# Side-chain swaps in a minibinder against the XerC 1 recombinase domain

## The starting design

The starting design is an 89-residue helical minibinder, modelled against the Tyr recombinase domain of tyrosine recombinase XerC 1 from Ralstonia nicotianae.

Target sequence: RLPKALSVEQAVALMEQLPGDDPEAVRDRAVNELFYSCGLRLSELVGLDLRHAQAGDYASASWLDLEAREVTVLGKGNKRRTVPVGSKAAEALAAWLAVRPQLAQPDAAPEDAHALFLSARGKRLAQRQIQTRMKRNAIAAGVPADVHPHVLRHSFATHMLQSSGDLRAVQELLGHASIASTQVYTSLDFQHLAKIYD

Starting sequence: QSSEALLAALSFILQRLDHHEDSEESMRMWDLIVDILQIMRGGDSEEAREEIARLAAKLIRLYRRVFLGEEDDDDDEEEEEERRRRRRR

Modelled complex:
């Protein structure tokens, strides 16, 4: 039975041992780093634009702001959220942006021209292409072959939470599941989470 | 502290999920945990706190059903009705 999440060592191996420095390898590293750093859904990642664009009939759904080290993602209910990008992912994205022009096509449709990640043909990278390449790259890195984008998403959650937890509070919270006490949610410690992120 | 309690609950549920067989409900719990953590990292606002509370309630309800064997008769119907309302034109 394969693990639901990768160890930190396995995640690093997947991201740092990709073969070659060709543009697709640089892209694939940035894709994996972004999944791991931000916990994005596959559909959310493919929807990311280089920047917020609004021109004519085109409007970005989601976008990167690399200077701010953030992604803004359109989620459920047409609500956007902004998620910070970690330093390793930001480095990988910068490397990808440096080589992305090699795959860009001058006559691309707006949805392809604005896309953060491009296929070898200069089109917005498709979900199936990411899944296929991730399996191939995991084999090359010696990580279990059944790596999917949701495994990296789960690894984000697992590694984020490894440094937390007074389990004594868990039984009281779960025993009061009728509202999950509003008091619990109004006292969130975002500064503690910022430390976990770094 | 309340934020510590939520993080501990997320960690506890996640550890249970890591050893649980895959199902639609277990994958939904994984998604809820990730969504909550993403919102917590995105900054503190009234909208963030409200969304976290909503997602945590859903997560706890799923946890009780999957791991404690409890039935969710009326609450599941209310959530399905709310989802339909969000999707109507």
């Amino acid at each position: 039975r394969l693990p639901k999440a990768l160890s930190v060592e396995q995640a690093v191996a997947l991201m740092e041992q990709l073969p070659g420095d060709d543009p697709e390898a640089v892209r694939d590293r940035a894709v994996n780093e972004l999944f791991y750093s931000c916990g994005l859904r596959l559909s959310e990642l493919v929807g990311l634009d280089l920047r917020h664009a609004q021109a004519g009939d085109y409007a970005s759904a989601s976008w990167l702001d690399l200077e701010a080290r953030e992604v803004t993602v359109l989620g459920k209910g047409n609500k956007r959220r902004t998620v910070p990008v970690g330093s390793k992912a930001a480095e990988a994205l910068a490397a990808w942006l440096a080589v992305r022009p090699q795959l860009a096509q001058p006559d691309a449709a707006p949805e392809d021209a604005h896309a953060l990640f491009l296929s070898a043909r200069g089109k917005r990278l498709a979900q199936r292409q990411i899944q296929t390449r991730m399996k191939r790259n995991a084999i090359a890195a010696g990580v279990p072959a059944d790596v999917h984008p949701h495994v990296l998403r789960h690894s984000f959650a697992t590694h984020m939470l490894q440094s937390s937890g007074d389990l004594r509070a868990v039984q009281e919270l779960l025993g009061h599941a009728s509202i999950a006490s509003t008091q619990v949610y109004t006292s969130l410690d975002f500064q503690h989470l910022a430390k976990i992120y770094d | 502290q309340s934020s510590e309690a939520l993080l501990a609950a997320l960690s506890f549920i996640l550890q249970r999920l890591d050893h649980h067989e895959d199902s639609e409900e277990s994958m939904r719990m994984w998604d809820l945990i990730v969504d909550i953590l993403q919102i917590m990292r995105g900054g503190d606002s009234e909208e963030a706190r409200e969304e976290i509370a909503r997602l945590a309630a859903k997560l706890i309800r799923l946890y009780r059903r999957v791991f404690l064997g409890e039935e969710d008769d009326d609450d599941d119907e209310e959530e399905e009705e709310e989802r339909r309302r969000r999707r109507r034109r």

The binder's second helix makes most of the contacts. Its Met27, Trp30, Val34 and Leu37 lie along the target's helical stretch from His150 to Leu161, while Asp31 and Asp35 pair with target Arg153. Leu10 and Leu14 of the first helix pack alongside, and the intervening loop reaches the target's N-terminus.

All structures and binding changes here come from computation, not experiment. Each design is compared with the template, the best design up to that point. Swaps always refer to binder residues.

## L10S+L37M+E51R

With L10S+L37M+E51R, predicted binding is much weaker. Ser10 still meets target Leu161, but offers less nonpolar surface than leucine, and Met37 retains the old leucine's partners. In the third helix, Arg51 loses the salt bridge that glutamate made with target Lys79. The binder also shifts, and no single swap can be blamed.

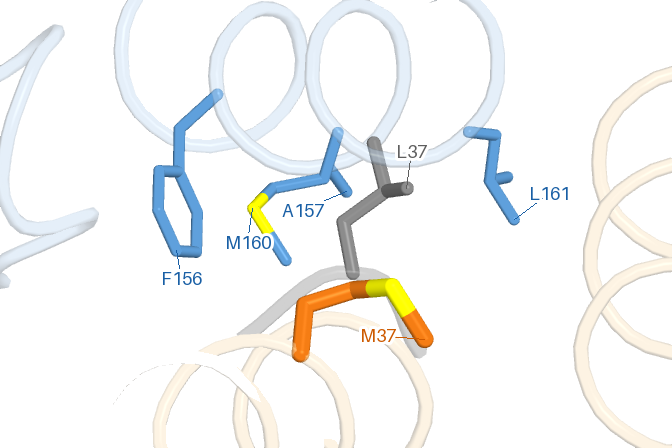
L37M beside target Phe156, Ala157, Met160 and Leu161, with the old side chain gray, the new one orange and target residues blue. Each close-up shows one of several predicted models, with close polar atoms joined by dashes; the text follows the consensus of the predictions, so the two can differ.

## S11A

S11A leaves predicted binding essentially unchanged, so the template stays. Serine in this first-helix position only grazes target Leu161 and Ser164, and alanine does likewise while also brushing Leu167. The hydroxyl seems to contribute little in this pose.

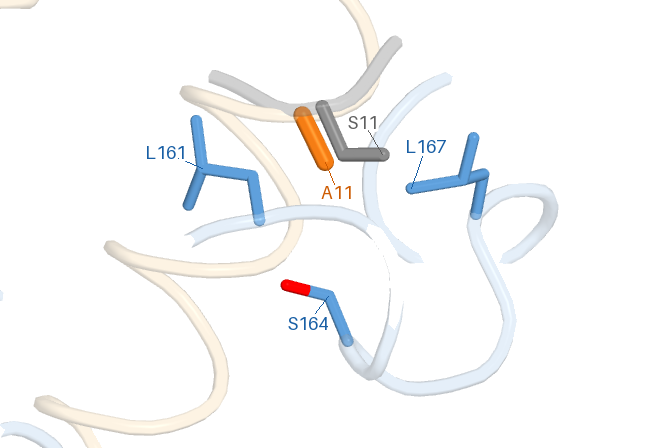
S11A with target Leu161, Ser164 and Leu167.

## D35Y

Predicted binding weakens with D35Y. Asp35 forms salt bridges with target Arg41 and Arg153, whereas tyrosine packs against target Arg81 in an altered pose. A neutral ring is probably a poor substitute for a carboxylate between two positive charges.

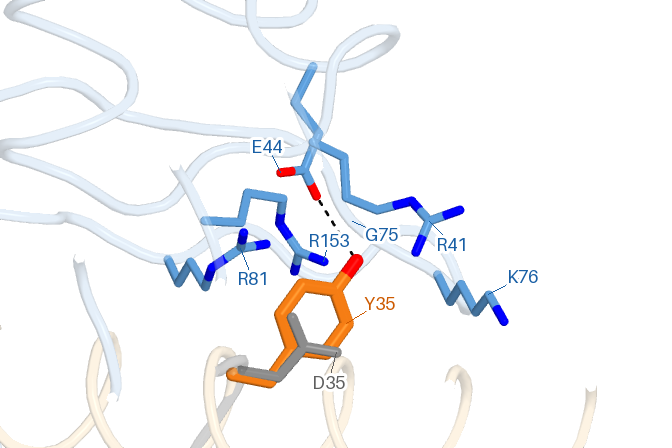
D35Y with target Arg41, Arg81, Arg153 and neighbors, the old binder superimposed on the new pose.

## H19F+E21Q+A56R

H19F+E21Q+A56R also gives weaker predicted binding. Neutral Gln21 loses the loop's salt bridge to target Arg1, and the binder moves. Positions 19 and 56 have no stable target contact before or after, so the lost bridge is the visible cost, though not necessarily the cause.

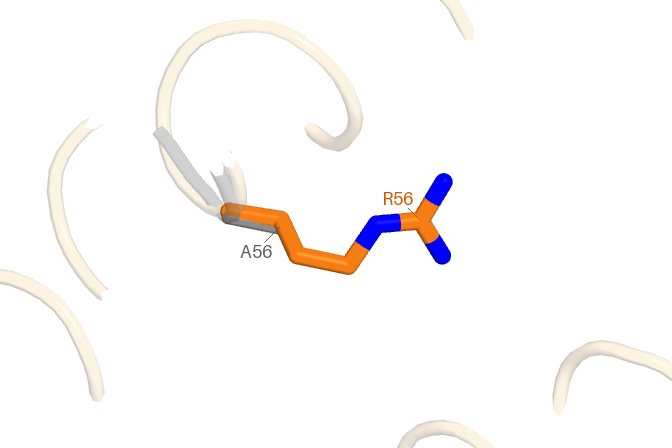
A56R, with the old binder superimposed on the new pose and no target residue near enough to draw.

## S2A+W30Y+V34A

Predicted binding falls sharply with S2A+W30Y+V34A. Tyr30 keeps target His154 but loses the tryptophan's contact with Lys4. Ala34 retains Arg153 but no longer reaches Gly39 or Phe156, and binder Gln38 also leaves Phe156 as the pose changes. Position 2 stays off the interface, which suggests that shrinking two central side chains leaves the surface underfilled.

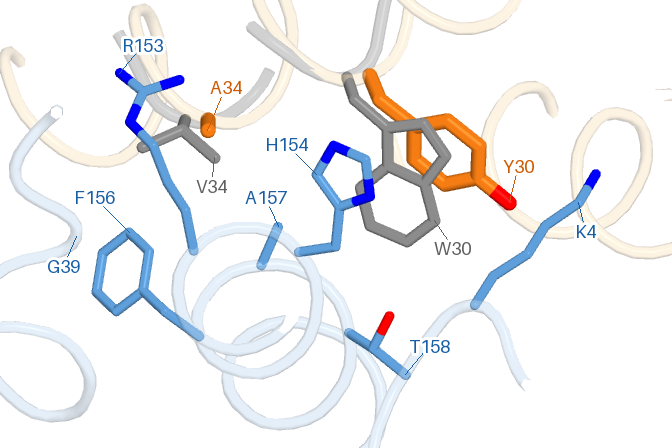
V34A and W30Y with target Lys4, Gly39, Arg153, His154, Phe156 and neighbors.

## A56L

A56L alone weakens predicted binding. Neither side chain makes a lasting target contact from this third-helix position, so the contacts offer no explanation. The pose does move, and both larger residues tried here accompany a decline, hinting that space is limited.

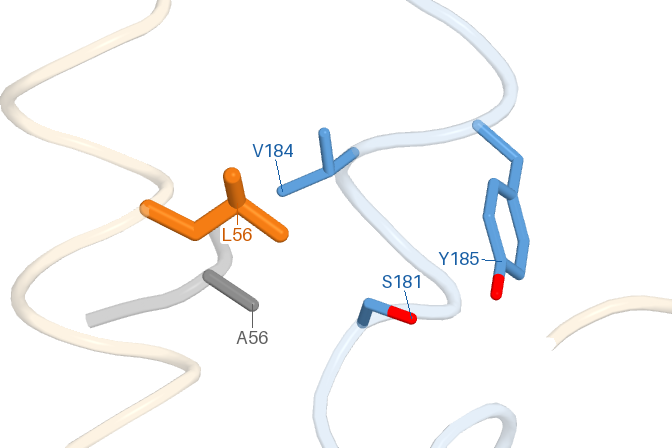
A56L with target Ser181, Val184 and Tyr185.

## R64M

The R64M design has far weaker predicted binding. Position 64, in the third helix, lacks a consistent target partner with either residue. The binder resettles, bringing its Leu7, Met40 and Ile60 against target Val170, Leu174 and Phe190, respectively. These added contacts leave the decline unexplained.

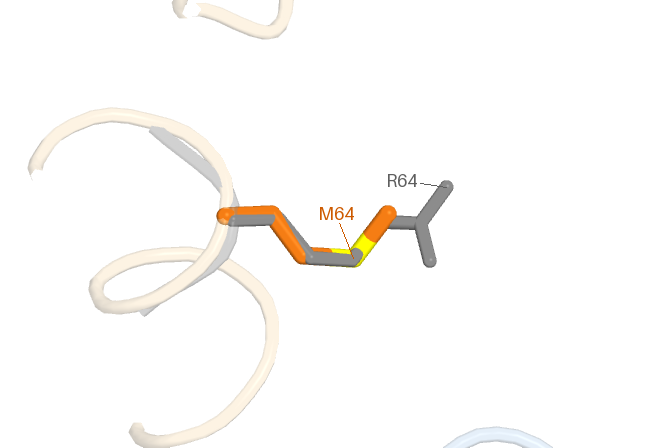
R64M, with the old binder overlaid on the new pose and no target residue within drawing range.

## S3Y+Q38E+M40W

S3Y+Q38E+M40W greatly weakens predicted binding. Gln38 hydrogen-bonds to target Arg81 and the backbone of Cys38 and Gly39. Glutamate gains a salt bridge to Arg81, but loses the backbone bonds and sits near negatively charged target Glu44. Losing the amide, a hydrogen-bond donor, plausibly matters, although other things change too: Trp40 reaches target Met160, and binder Leu37 slips off Phe156. Tyr3 finds no partner.

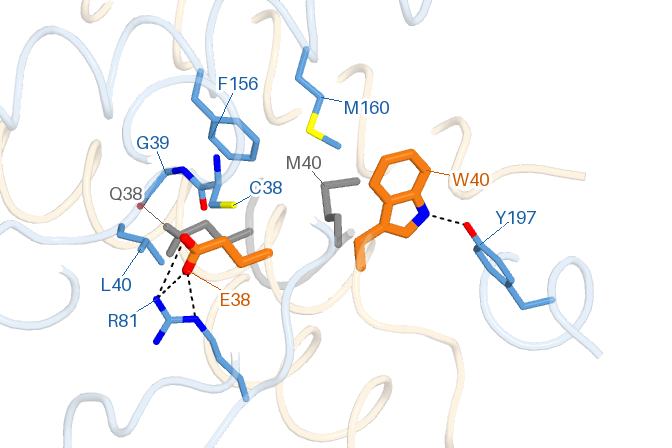
Q38E and M40W with target Cys38, Gly39, Arg81, Phe156, Met160 and neighbors.

## D31E

Predicted binding is much weaker with D31E. Both acids form a salt bridge with target Arg153, but the pose changes. The extra methylene may force the second helix to move to preserve the pairing, so even a conservative swap can be costly.

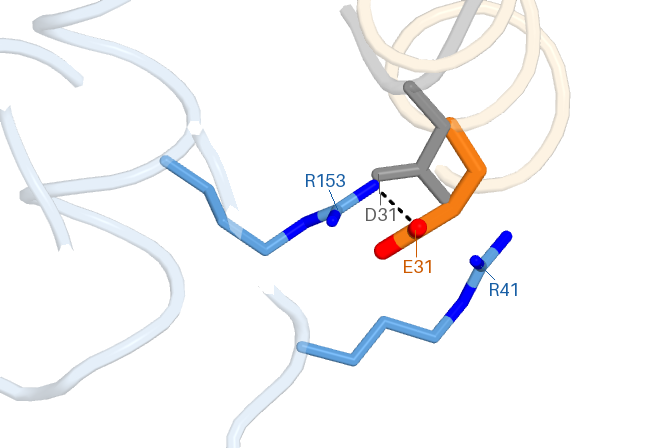
D31E with target Arg41 and Arg153.

## R41E+D44Y+I60L

R41E+D44Y+I60L yields weaker predicted binding. Glu41 keeps the arginine's packing against target Pro84, Phe156 and Met160, but loses its hydrogen bonds to the backbone of Ser37 and Pro84. A carboxylate may be ill suited to such nonpolar surroundings. In the shifted pose, the loop's Tyr44 gains packing and a hydrogen bond with target Tyr197, while Leu60 loses a faint contact with Tyr185.

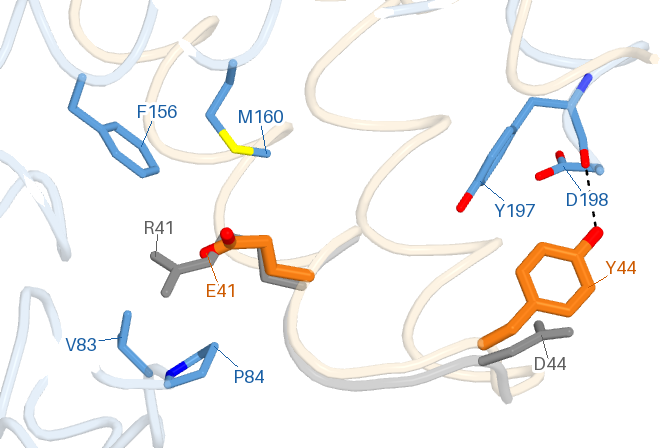
R41E and D44Y with target Pro84, Phe156, Met160, Tyr197 and neighbors, the old binder overlaid on the new pose.

## A9I+E21P+R41L

A9I+E21P+R41L gives stronger predicted binding and becomes the template. Leu41 also gives up the arginine's hydrogen bonds, but presents an uncharged side chain to target Pro84, Phe156 and Met160. Ile9 brushes target Val170 and Leu174, which alanine did not, and Pro21 trades the Arg1 salt bridge for a slight contact with Lys4. A better hydrophobic match is plausible, but the pose moves and the three swaps share the credit.

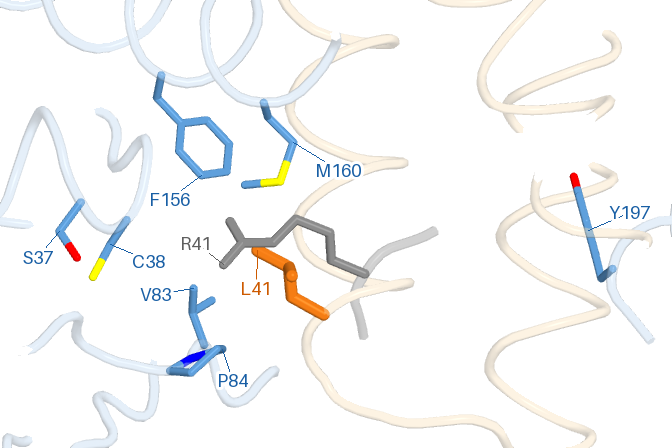
R41L with target Pro84, Phe156, Met160 and neighbors.

## M27N

On the new template, M27N makes little difference to predicted binding and is not retained. Methionine packs against target His150 and His154, whereas asparagine has no steady partner in the adjusted pose. That packing therefore appears dispensable.

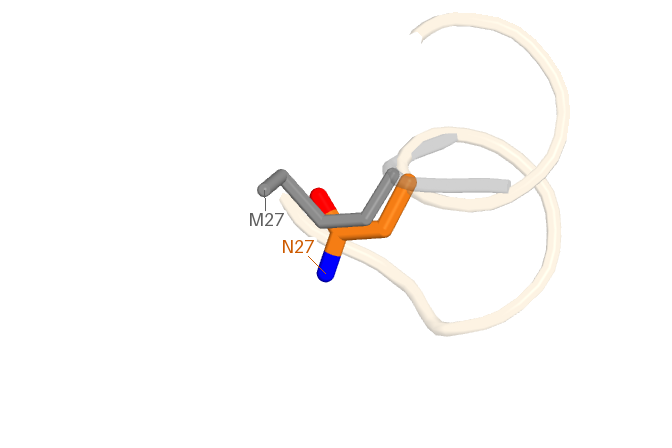
M27N, with the old binder superimposed on the new pose and no target residue close enough to show.

## L41M+Y63L+E80D

Predicted binding drops steeply with L41M+Y63L+E80D. Met41 keeps the leucine's three partners, while position 63 moves from target Leu174 to Ile196 and binder Gln38 loses target Val83. Position 80, in the fourth helix, remains off the interface. The smaller residue at 63 or the more flexible one at 41 may unsettle the pose, but neither is isolated.

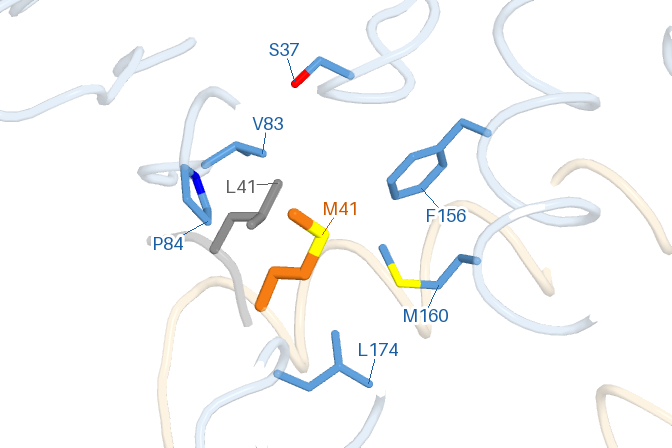
L41M with target Val83, Pro84, Phe156, Met160 and neighbors.

## L7Y+V34T+I60W

L7Y+V34T+I60W makes predicted binding far weaker. Thr34 loses target Gly39 and puts a hydroxyl beside Phe156. Tyr7 adds target Met160 to its Leu161 contact, and Trp60 leaves Leu174 for Asp189 and Phe190. As the binder moves, its Asp31 gains a backbone hydrogen bond with Arg153 and its Gln38 loses Val83. Either the added bulk or the polarity at 34 could be responsible.

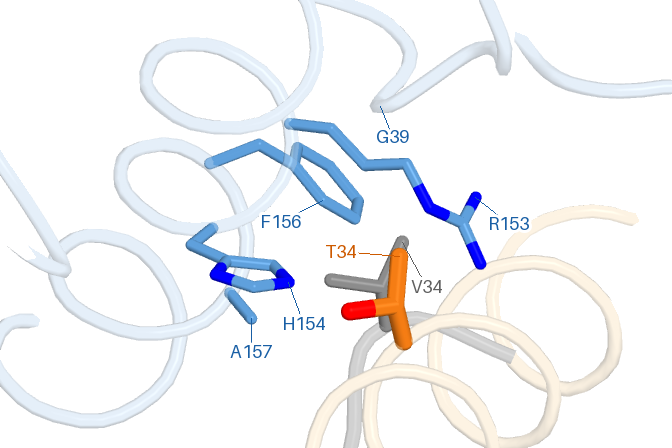
V34T with target Gly39, Arg153, His154, Phe156 and Ala157.

## Q1W

With Q1W, predicted binding is weaker. The previously free N-terminal residue now packs against target Ile179, Val184 and Tyr185 and forms backbone hydrogen bonds with Val184 and Ser187, while binder Ser3 engages Asp189. These gains do not explain the result, though the accompanying change of pose may carry a cost.

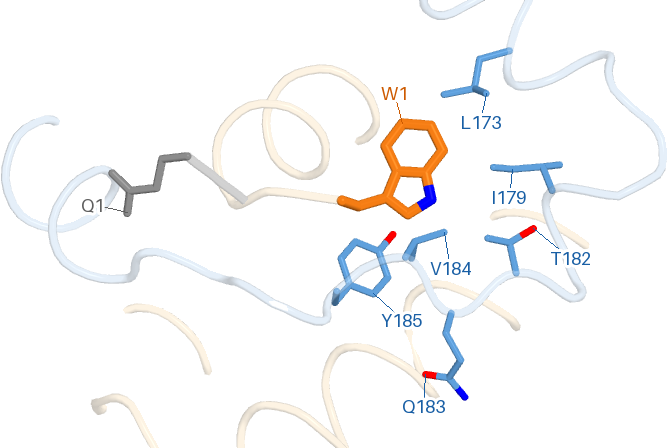
Q1W with target Ile179, Val184, Tyr185 and neighbors, the old binder laid over the new pose.

## M27E

Predicted binding is stronger with M27E, and this design becomes the template. Glutamate replaces the methionine's packing on two histidines with a hydrogen bond to target His154. It probably combines a good acceptor with the reach that asparagine lacks. The binder also resettles, placing its Ile52 against target Leu188 and its Ala53 against Tyr185, which may contribute.

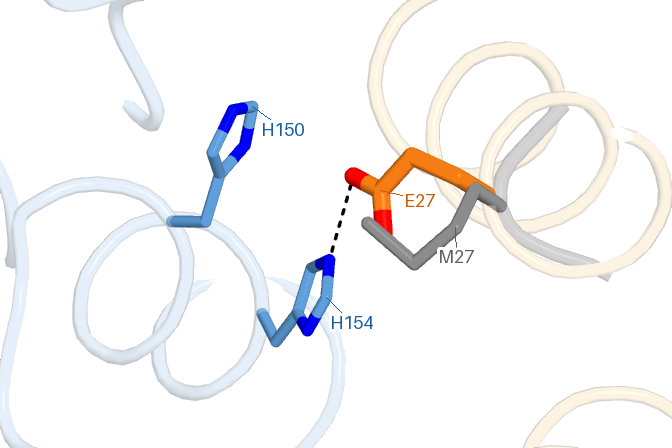
M27E with target His150 and His154.

## S3R+H20A+W30M

S3R+H20A+W30M leads to much weaker predicted binding. Arg3 loses the serine's backbone bond to target Ser187 and its packing on Asp189. Ala20 preserves the backbone hydrogen bond to target Lys4, but Met30 loses Lys4 and keeps only His154. In the altered pose, binder Glu27, Ile9 and Met40 lose target His154, Val184 and Leu193, respectively, while Leu14 gains Leu161 and Ile60 gains Ser181.

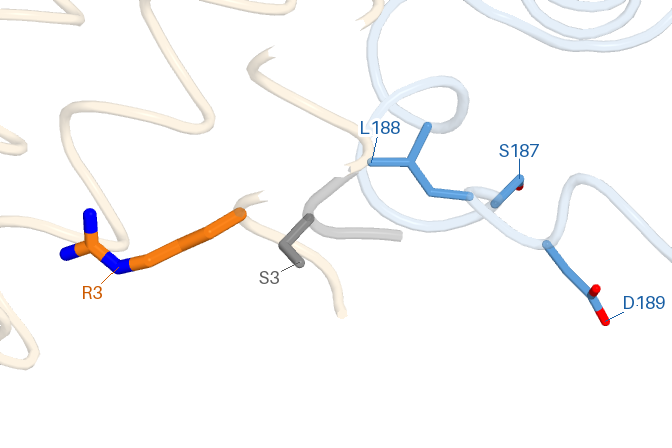
S3R with target Ser187, Leu188 and Asp189.

## W30M

W30M by itself weakens predicted binding, without displacing the binder. Methionine again touches target His154 but not Lys4, and both the Glu27 hydrogen bond to His154 and the Asp35 salt bridge to Arg153 disappear. The broad indole ring seems to span two partners and support nearby polar contacts. The larger decline in the preceding design suggests that S3R, H20A or both add a further cost.

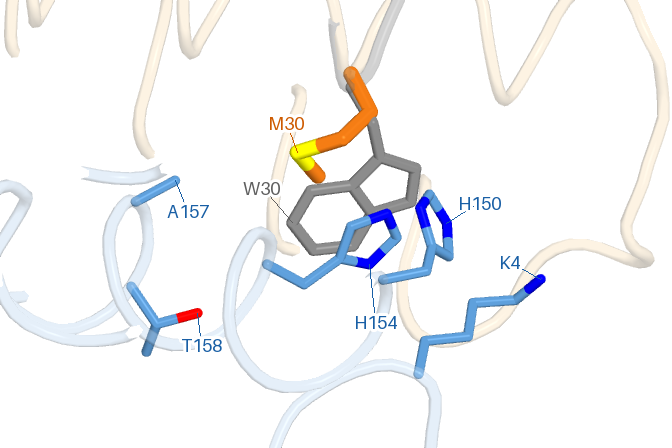
W30M with target Lys4, His150, His154, Ala157 and Thr158.

## The final design

The best design carries A9I+E21P+M27E+R41L. Its predicted binding is much stronger than that of the starting design, and its interface is modelled with confidence.

Final sequence: QSSEALLAILSFILQRLDHHPDSEESERMWDLIVDILQIMLGGDSEEAREEIARLAAKLIRLYRRVFLGEEDDDDDEEEEEERRRRRRR

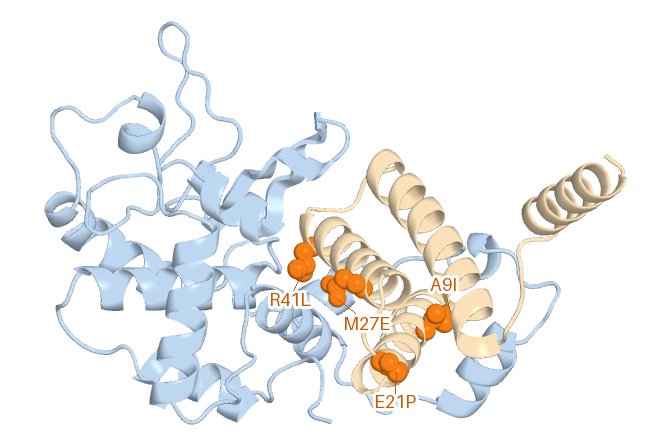
The final complex, with the target pale blue, the binder pale orange and side chains that differ from the start as orange spheres.

## What the predictions favor

The predictions favor a second helix that matches the target's changing chemistry along its length. At the polar end, binder Glu27 accepts a hydrogen bond from target His154, and the large ring of Trp30 spans His154 and Lys4. Short acids at 31 and 35 suit target Arg153, with Asp35 also pairing with target Arg41. Single swaps support all four choices.

Further along, the preferred models place nonpolar Val34, Leu37 and Leu41 around target Phe156, and the amide of Gln38 against the target backbone at Cys38 and Gly39. These preferences are less certain because they rest on combined swaps. On the flanks, binder Leu10 and Leu14 cover target Ala157, Thr158 and Leu161, while Phe12, Ile13, Ile60 and Tyr63 gather around Leu174. The third helix also rests on target Tyr185, Leu188 and Phe190, with a small alanine favored at binder position 56.

The predictions argue against lengthening Asp31, putting a neutral ring at 35, shrinking Trp30, enlarging Ala56 or replacing Arg64 with methionine. They also caution against adding bulk merely to gain contacts, since a tryptophan at the N-terminus touches more of the target yet weakens predicted binding.